Design review of a nanobody against bacterial ribosomal protein uS15

The nanobody covered a mostly helical surface of uS15, a protein of the bacterial small ribosomal subunit. On this surface, exposed leucine, isoleucine and valine side chains lay among arginines and acidic residues.

Target sequence: MLTKRKKQNEIQKGQRHDTDTGSPEVQVAVLTRRIEELSAHLDKNRKDKHSRRGLLGLVADRRKHLKYLETTNKRQYSTLIKKLGLKK

Starting nanobody sequence: EVQLQASGGGLVQAGGSLRLSCAASGRTYDIYLIAWFRQAPGKEREFVTAIRIISGRTSYTDSVKGRFTISRDNAKNTVYLEMNSLKPEDTAVYYCATTDPENPIISRRSDGYAYWGQGTQVTVSS

The predicted pose of the binder on its target:
């Protein structure tokens, strides 16, 4: 059974990876996973306004990285979009 | 920027089957989930089912559970709704929809969704 402290440790590991990479592809993958986890939590816990505010920030960050990549490196952008599971 | 197209409706006798399709285009990375709603004449739109695109997790309204199956084909940017054991009560215009990307949470209310496909008519004759 995971305790509250163990869950916080897993979240902090993801945040540290954010700060250590400059790769847009890795940042989008991490954000996508975090969005899916937080959205699934919110599907079951709709009154959790704290998590909802966090979800808004993650979605905004992911869109920013994708928009930046779309305008600066269209080839990498196209490859990344295919890896996200939905294609043209 | 996100566009959805529902298709596959038709006329079928009670007990029959249909498969609906919801094709997604545009900024498809903004699609975290797709939901199906239906609207019978004189009624409000009602939730039928939803699927999360990446995880494949599903949700169904009770009246269709066991008869309808939602699935995804991420390679084709398409979500399918297999409808089996159809009843006259299933007669409706069926719509697919997705949320505002800033709030990608499954809702059973139609106002939780920002982008809607055009509807496809399903008619089940008795």
């Amino acid at each position: 059974m995971l305790t509250k402290r163990k869950k916080q440790n897993e979240i902090q590991k993801g945040q540290r990876h954010d700060t250590d990479t400059g790769s847009p592809e890795v940042q989008v993958a991490v954000l996508t996973r975090r969005i899916e986890e937080l959205s699934a939590h919110l599907d079951k816990n709709r009154k959790d306004k704290h998590s909802r505010r966090g979800l808004l920030g993650l979605v905004a960050d992911r869109r920013k990285h994708l928009k930046y990549l779309e305008t600066t490196n269209k080839r990498q952008y196209s490859t990344l979009i295919k890896k996200l599971g939905l294609k043209k | 920027e996100v566009q959805l197209q529902a298709s596959g409706g038709g006329l079928v006798q009670a007990g029959g089957s249909l498969r609906l399709s919801c094709a997604a285009s545009g900024r498809t990375y903004d699609i975290y989930l797709i939901a199906w709603f239906r609207q019978a004449p004189g009624k409000e739109r009602e939730f039928v089912t939803a699927i999360r695109i990446i995880s494949g997790r599903t949700s169904y309204t009770d009246s269709v559970k066991g008869r309808f199956t939602i699935s995804r084909d991420n390679a084709k940017n398409t979500v399918y709704l297999e409808m089996n054991s159809l009843k006259p009560e299933d007669t409706a215009v069926y719509y697919c929809a997705t949320t505002d990307p800033e709030n990608p949470i499954i809702s059973r209310r139609s106002d939780g969704y920002a982008y809607w496909g055009q509807g496809t008519q399903v008619t089940v004759s008795s």

All structures here were computed, and every effect on binding was judged from a predicted interface rather than measured. Residues are numbered sequentially along each chain, without an antibody numbering scheme.

At the start, the binder's CDR1 loop lay against target Arg62, Arg63, Leu66 and the C-terminal region. CDR2 met the helix carrying target Thr32, Glu36 and Asp43, while CDR3 reached target Leu42, Leu55 and Val59. Each trial was made from, and compared with, the best design so far, called the incumbent.

Trial 1. Phenylalanine in place of Tyr29 in CDR1, with asparagine in place of Ser107 in CDR3, left predicted binding about unchanged. Phenylalanine kept the backbone hydrogen bond to target Arg62 and the packing on Leu66 and Ile81, exchanging target Tyr77 for Leu84. Binder residue 107 only grazed target Arg46 in either form. Neither change was kept.

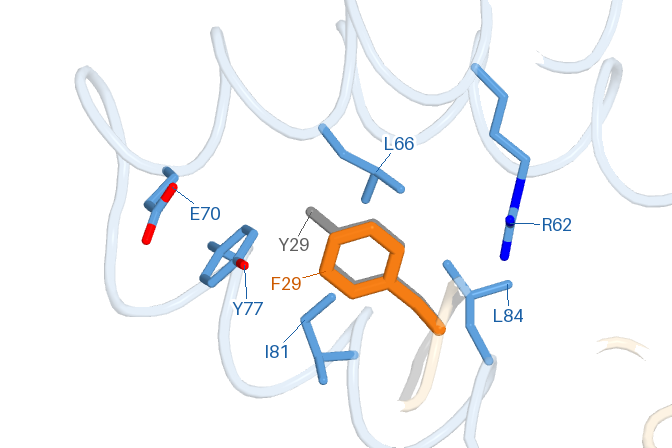
Phenylalanine (orange, new) in place of Tyr29 (gray, old), with target residues in blue, including Arg62, Leu66, Tyr77 and Ile81. Here and below, any dashes link polar atoms that lie close in one sampled model; the text goes by what most predictions agree on, which may be fewer bonds.

Trial 2. With leucine in place of Ile105 in CDR3, the modelled interface improved. Both side chains touched target Leu42 and Leu55, but leucine met Ser39 and Arg46 instead of Asp43. Binder Arg52 gained a salt bridge to target Glu36, although packing on target Leu86 diminished. Branching farther from the backbone may have fitted this patch better. This design became the incumbent.

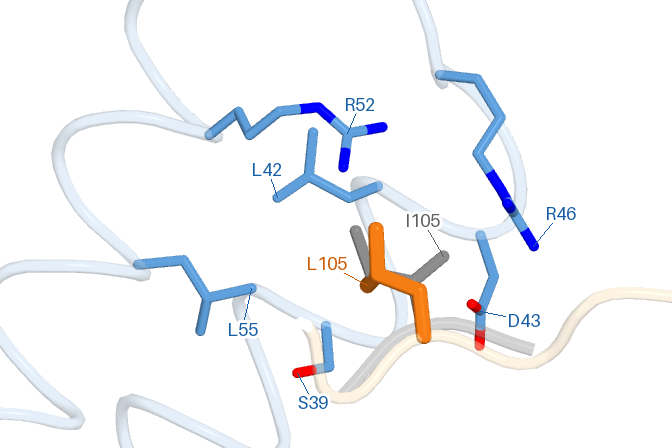
Leucine in place of Ile105, with target Ser39, Leu42, Arg46 and Leu55.

Trial 3. Phenylalanine in place of Leu105 was a predicted loss. The ring lay against target Arg52, Leu55 and Leu56, leaving Ser39, Leu42 and Arg46, and the binder's own Arg52 lost its salt bridge to target Glu36. The ring was probably too bulky for the spot that leucine occupied, and leucine stayed.

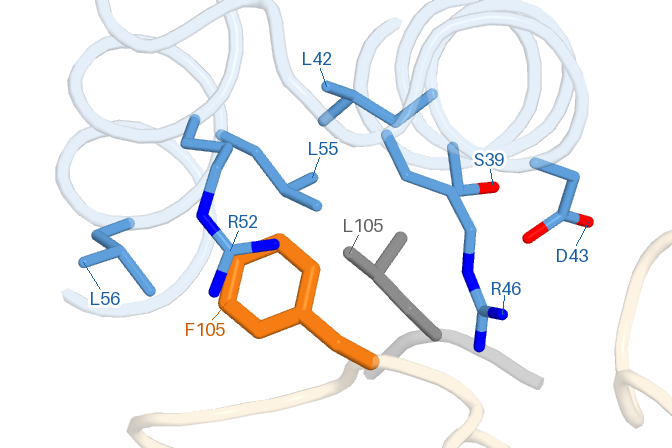
Phenylalanine in place of Leu105, with target Leu42, Arg52, Leu55 and Leu56.

Trial 4. Lysine in place of Gly26 and asparagine in place of Tyr29, both in CDR1, reduced predicted binding. Residue 26 had no lasting target contact before or after. Asparagine hydrogen-bonded to target Tyr77 but gave up tyrosine's packing on target Leu66, Tyr77 and Ile81 and its backbone bond to Arg62. That loss was a plausible cause, though this trial did not separate the changes. Both were dropped.

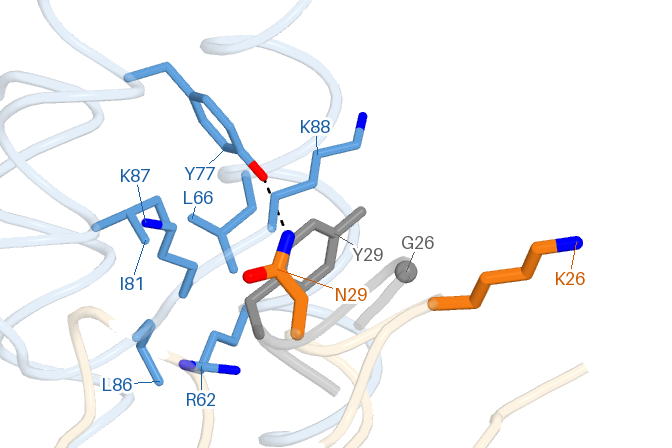
Lysine in place of Gly26 and asparagine in place of Tyr29, with target Arg62, Leu66, Tyr77 and Ile81.

Trial 5. Threonine in place of Tyr32 in CDR1 brought a large predicted loss. Tyrosine had rested against target Ile35, Val59 and Arg62 and hydrogen-bonded to that arginine. The variant could not be placed reliably on the target, so its contacts were unknown, but the result suggested that the tyrosine was an anchor. The incumbent stood.

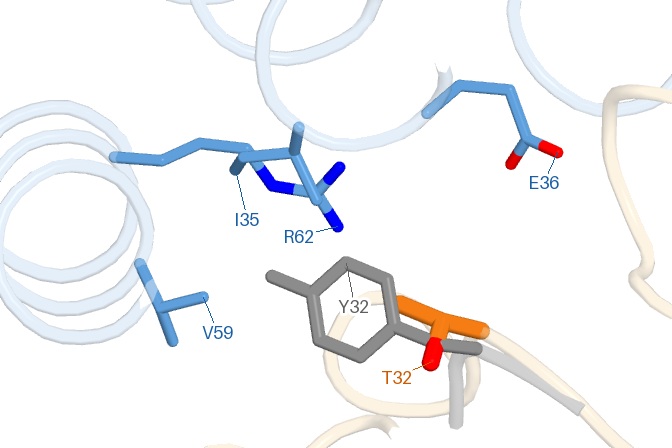
Threonine in place of Tyr32, with target Ile35, Glu36, Val59 and Arg62.

Trial 6. Asparagine in place of Tyr29, this time alone, was expected to hurt. It retained the backbone bond to target Arg62 and the packing on Leu66 and Ile81, but no longer reached Tyr77. Binder Ile106 also lost its backbone hydrogen bond to target Asp43. Asparagine may have been too short to fill this site, and it was not kept.

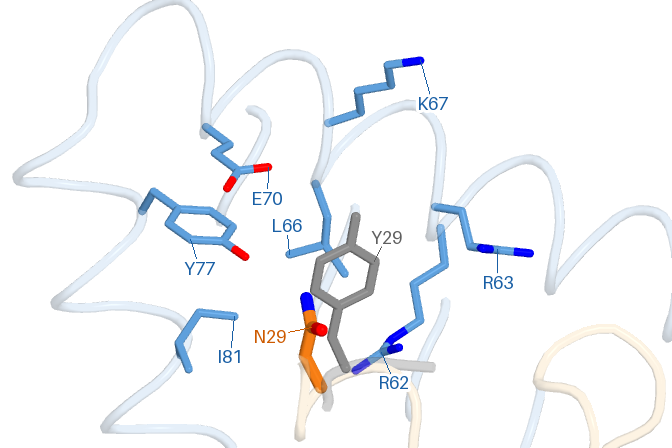
Asparagine in place of Tyr29, with target Arg62, Leu66, Tyr77 and Ile81.

Trial 7. The change to asparagine in place of Ile106 in CDR3 made the modelled interface deteriorate. The backbone still bonded to target Arg46 but no longer to Asp43. Binder Arg52 lost its bridge to target Glu36, and binder Leu105 left target Ser39. Since residue 106 made its contacts through the backbone, the side chain's effect was presumably indirect. Isoleucine stayed.

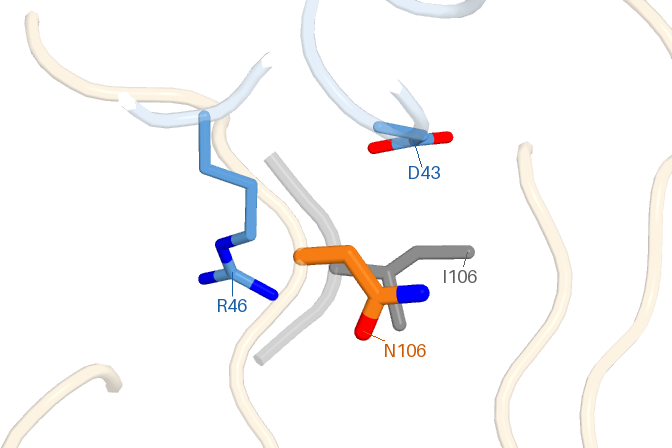
Asparagine in place of Ile106, with target Asp43 and Arg46.

Trial 8. With asparagine in place of Arg52 in CDR2, the nanobody was expected to be a much weaker binder. Arginine had formed a salt bridge to target Glu36 and a hydrogen bond to Ser39, whereas the variant had no dependable placement. A short, neutral amide probably could not substitute for arginine's reach and charge. The change was discarded.

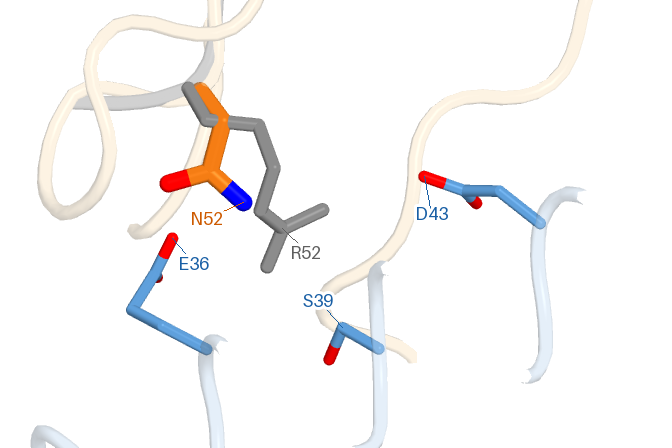
Asparagine in place of binder Arg52, overlaid on the earlier design's pose, with target Glu36, Ser39 and Asp43.

Trial 9. Tyrosine in place of Pro104 in CDR3 sharply reduced predicted binding. Proline had sat against target Leu55 and Val59, and tyrosine kept only Val59. Binder Asn103 lost a hydrogen bond to target Arg52, binder Leu105 left target Ser39, and binder Arg52 parted from target Glu36. Proline's compact, rigid ring may have held the loop in a shape that suited the surface, and it was retained.

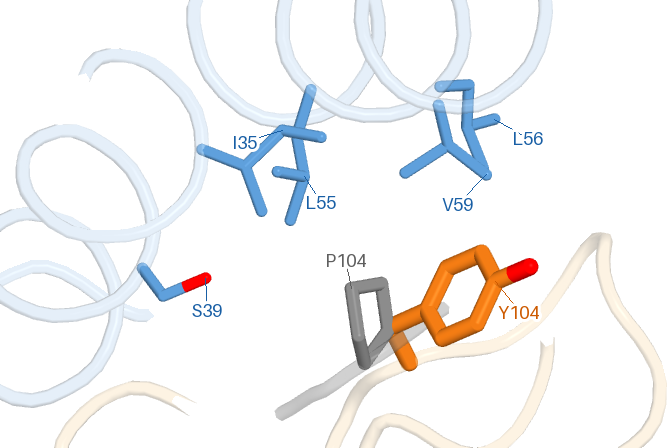
Tyrosine in place of Pro104, with target Ser39, Leu55 and Val59.

Trial 10. Glutamate in place of Asp30 in CDR1, with arginine in place of Ile54 in CDR2, made no clear difference to predicted binding. Glutamate preserved the salt bridge to target Arg63. Arginine kept target Glu36, exchanged Thr32 for Lys88 and hydrogen-bonded to the backbone of target Leu84 and Gly85. Its charge also came close to target Arg62, and that repulsion may have offset the new bonds. Neither change was adopted.

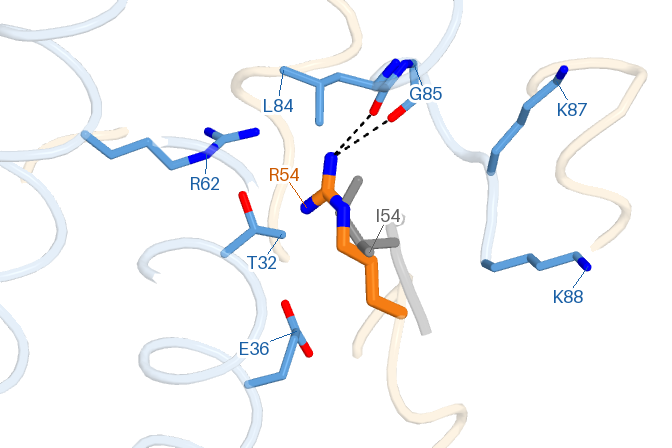
Arginine in place of Ile54, with target Glu36, Arg62, Leu84, Gly85 and Lys88.

Trial 11. Proline in place of Ser55 in CDR2 gave a predicted loss. Serine's hydrogen bond to target Glu36 became simple packing, and binder Ile54 lost contact with that glutamate, although binder Arg57 gained a salt bridge to it. Proline cannot donate a hydrogen bond, which probably counted against it beside a carboxylate. Serine stayed.

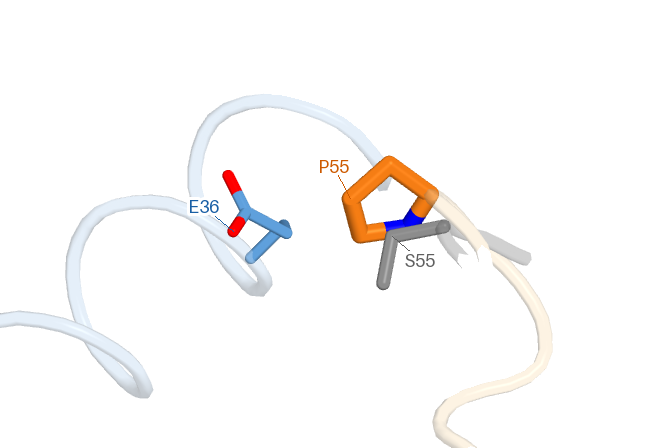
Proline in place of Ser55, with target Glu36.

Trial 12. Tyrosine in place of Ile54 gave a large predicted gain. It kept isoleucine's contacts with target Thr32 and Glu36, extended to Arg62, Leu84 and Leu86, and hydrogen-bonded to Arg62. Binder Ser55 also settled against target Glu36, while binder Ile106 lost its bond to target Asp43. A long, uncharged aromatic side chain with a polar tip seemed well suited to spanning these helices. This design became the incumbent.

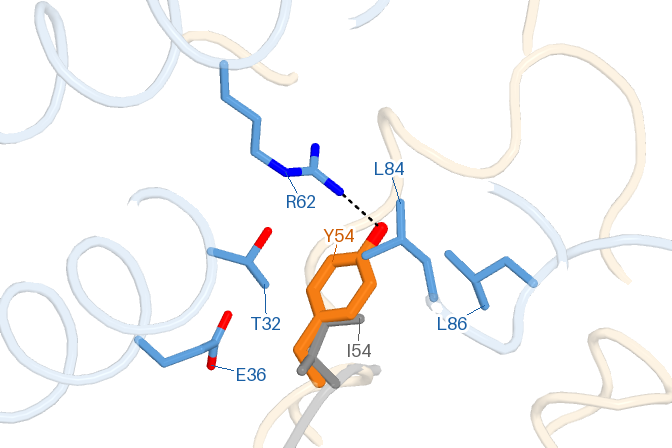
Tyrosine in place of Ile54, with target Thr32, Glu36, Arg62, Leu84 and Leu86.

Trial 13. With valine in place of Tyr54, the modelled interface deteriorated greatly. Valine touched only target Thr32 and Glu36, as isoleucine had, losing the hydrogen bond to Arg62 and the packing on Arg62, Leu84 and Leu86. This supported the inference that tyrosine's value lay in reaching across the site, and tyrosine was kept.

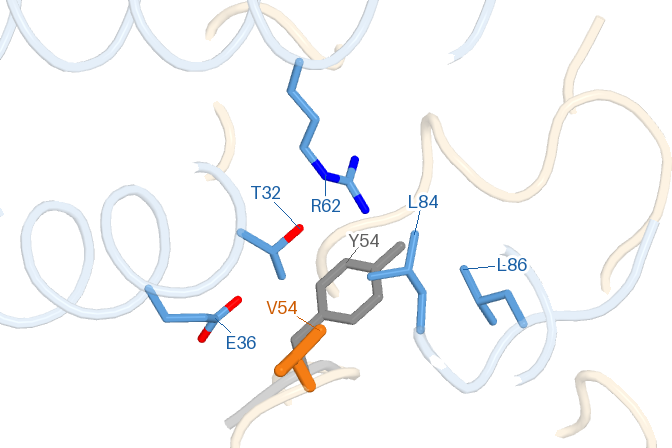
Valine in place of Tyr54, with target Thr32, Glu36, Arg62, Leu84 and Leu86.

Trial 14. Asparagine in place of Tyr32 was expected to hurt. It only brushed target Val59 and Arg62, and the nanobody shifted. Binder Tyr29 lost its hold on target Arg62 and Tyr77 and met Lys67, while binder Tyr54 reached target Leu66 and framework Arg72 bonded to the backbone of target Leu84. These additions apparently did not make up for the missing ring. The incumbent stood.

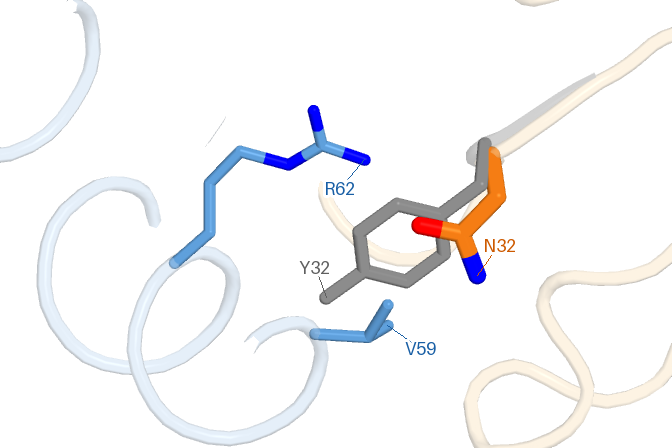
Asparagine in place of Tyr32, with the old binder overlaid on the new pose beside target Val59 and Arg62.

Trial 15. Leucine in place of Ser55 greatly reduced predicted binding. Leucine still lay against target Glu36 but, like proline, made no hydrogen bond to it. Binder Arg27 also moved from near target Lys67 to near Arg63, another positive charge. A small hydroxyl side chain appeared to suit the glutamate better than a hydrocarbon, and serine remained.

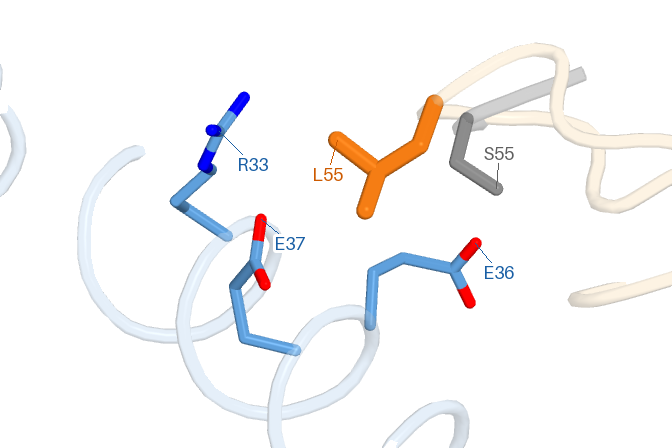
Leucine in place of Ser55, with target Arg33, Glu36 and Glu37.

Trial 16. With serine in place of Tyr32, the design was expected to be a far weaker binder. Serine scarcely reached target Arg62 and lost Ile35 and Val59, and binder Tyr54 came off target Glu36. A hydroxyl seemed of little use without the ring that carried it to the target. The change was dropped.

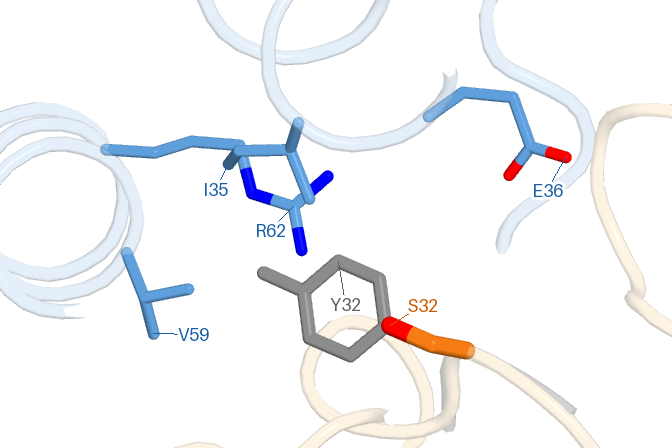
Serine in place of Tyr32, with target Ile35, Glu36, Val59 and Arg62.

Trial 17. Leucine in place of binder Arg52 was a large predicted loss. Packing on target Glu36 and Ala40 replaced the salt bridge to Glu36 and the hydrogen bond to Ser39. The backbone of binder residues 53 to 55 now bonded to target Glu36, but binder Asp30 lost its bridge to target Arg63 and binder Tyr29 left target Tyr77. As with asparagine, the missing charge and reach were likely causes. Arginine stayed.

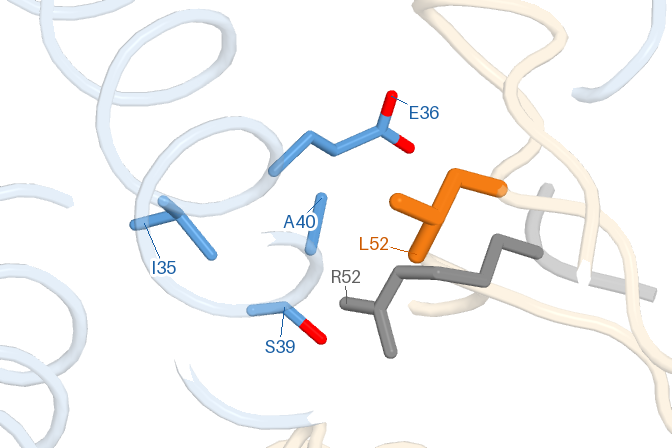
Leucine in place of binder Arg52, with target Glu36, Ser39 and Ala40.

Trial 18. Glutamate in place of Tyr29, together with leucine in place of Asp30, improved predicted binding. Glutamate kept the backbone bond to target Arg62 and the packing on Ile81, left Leu66, and hydrogen-bonded to Tyr77. Leucine lay against target Arg63 where aspartate had formed a salt bridge. Binder Arg27 no longer sat near target Lys67, perhaps easing repulsion. Neither change could be credited alone, and both passed into the new incumbent.

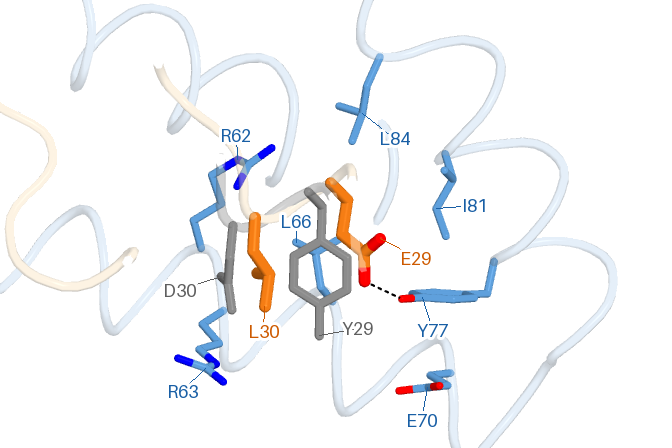
Glutamate in place of Tyr29 and leucine in place of Asp30, with target Arg62, Arg63, Tyr77 and Ile81.

Trial 19. With histidine in place of Tyr32, the modelled interface deteriorated. Histidine touched target Thr32, Ile35 and Glu36 and hydrogen-bonded to Glu36 and Arg62, but it lost Val59 and the pose moved. Binder Arg52 gained a bridge to target Asp43, while binder Glu29 and Tyr54 lost their bonds to target Arg62 and binder Leu30 left target Arg63. The smaller ring may have drawn the loops out of register. Tyrosine stayed.

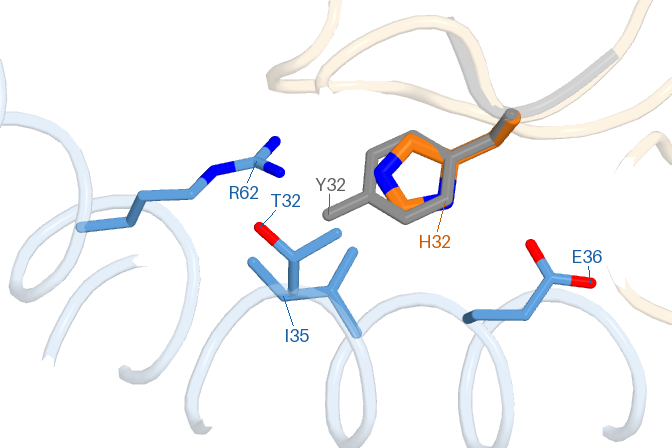
Histidine in place of Tyr32, with the old binder overlaid on the new pose beside target Thr32, Ile35, Glu36 and Arg62.

The best design overall came from trial 18 and differed from the start by Glu29, Leu30, Tyr54 and Leu105. Its interface was modelled with confidence, and its predicted binding was far better than that of the starting nanobody.

Final nanobody sequence: EVQLQASGGGLVQAGGSLRLSCAASGRTELIYLIAWFRQAPGKEREFVTAIRIYSGRTSYTDSVKGRFTISRDNAKNTVYLEMNSLKPEDTAVYYCATTDPENPLISRRSDGYAYWGQGTQVTVSS

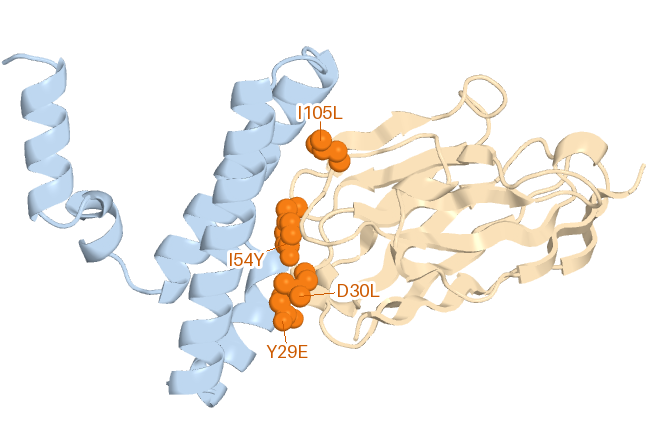
The final complex, with the target pale blue, the binder pale orange and the side chains that differ from the start as orange spheres.

The predictions favored an interface built on binder Tyr32 and Tyr54, both packed against and hydrogen-bonded to target Arg62 while covering nearby hydrophobic residues. Facing target Glu36, they favored a long, positive arginine at binder position 52 and a small hydrogen-bond donor, serine, at 55. Over target Leu42, Leu55 and Val59, they favored the compact aliphatic pair of binder Pro104 and Leu105. Binder positions 29 and 30 were more permissive: neither a ring at 29 nor a salt bridge from 30 was essential, although glutamate and leucine there were tested only as a pair.

The predictions disfavored smaller side chains at binder position 32, short branched ones at 54, neutral replacements at 52, nonpolar ones at 55, aromatic rings at 104 or 105, and asparagine at 29 or 106. New contacts elsewhere did not rescue the predicted binding of variants that gave up the favored side chains facing target Glu36 and Arg62.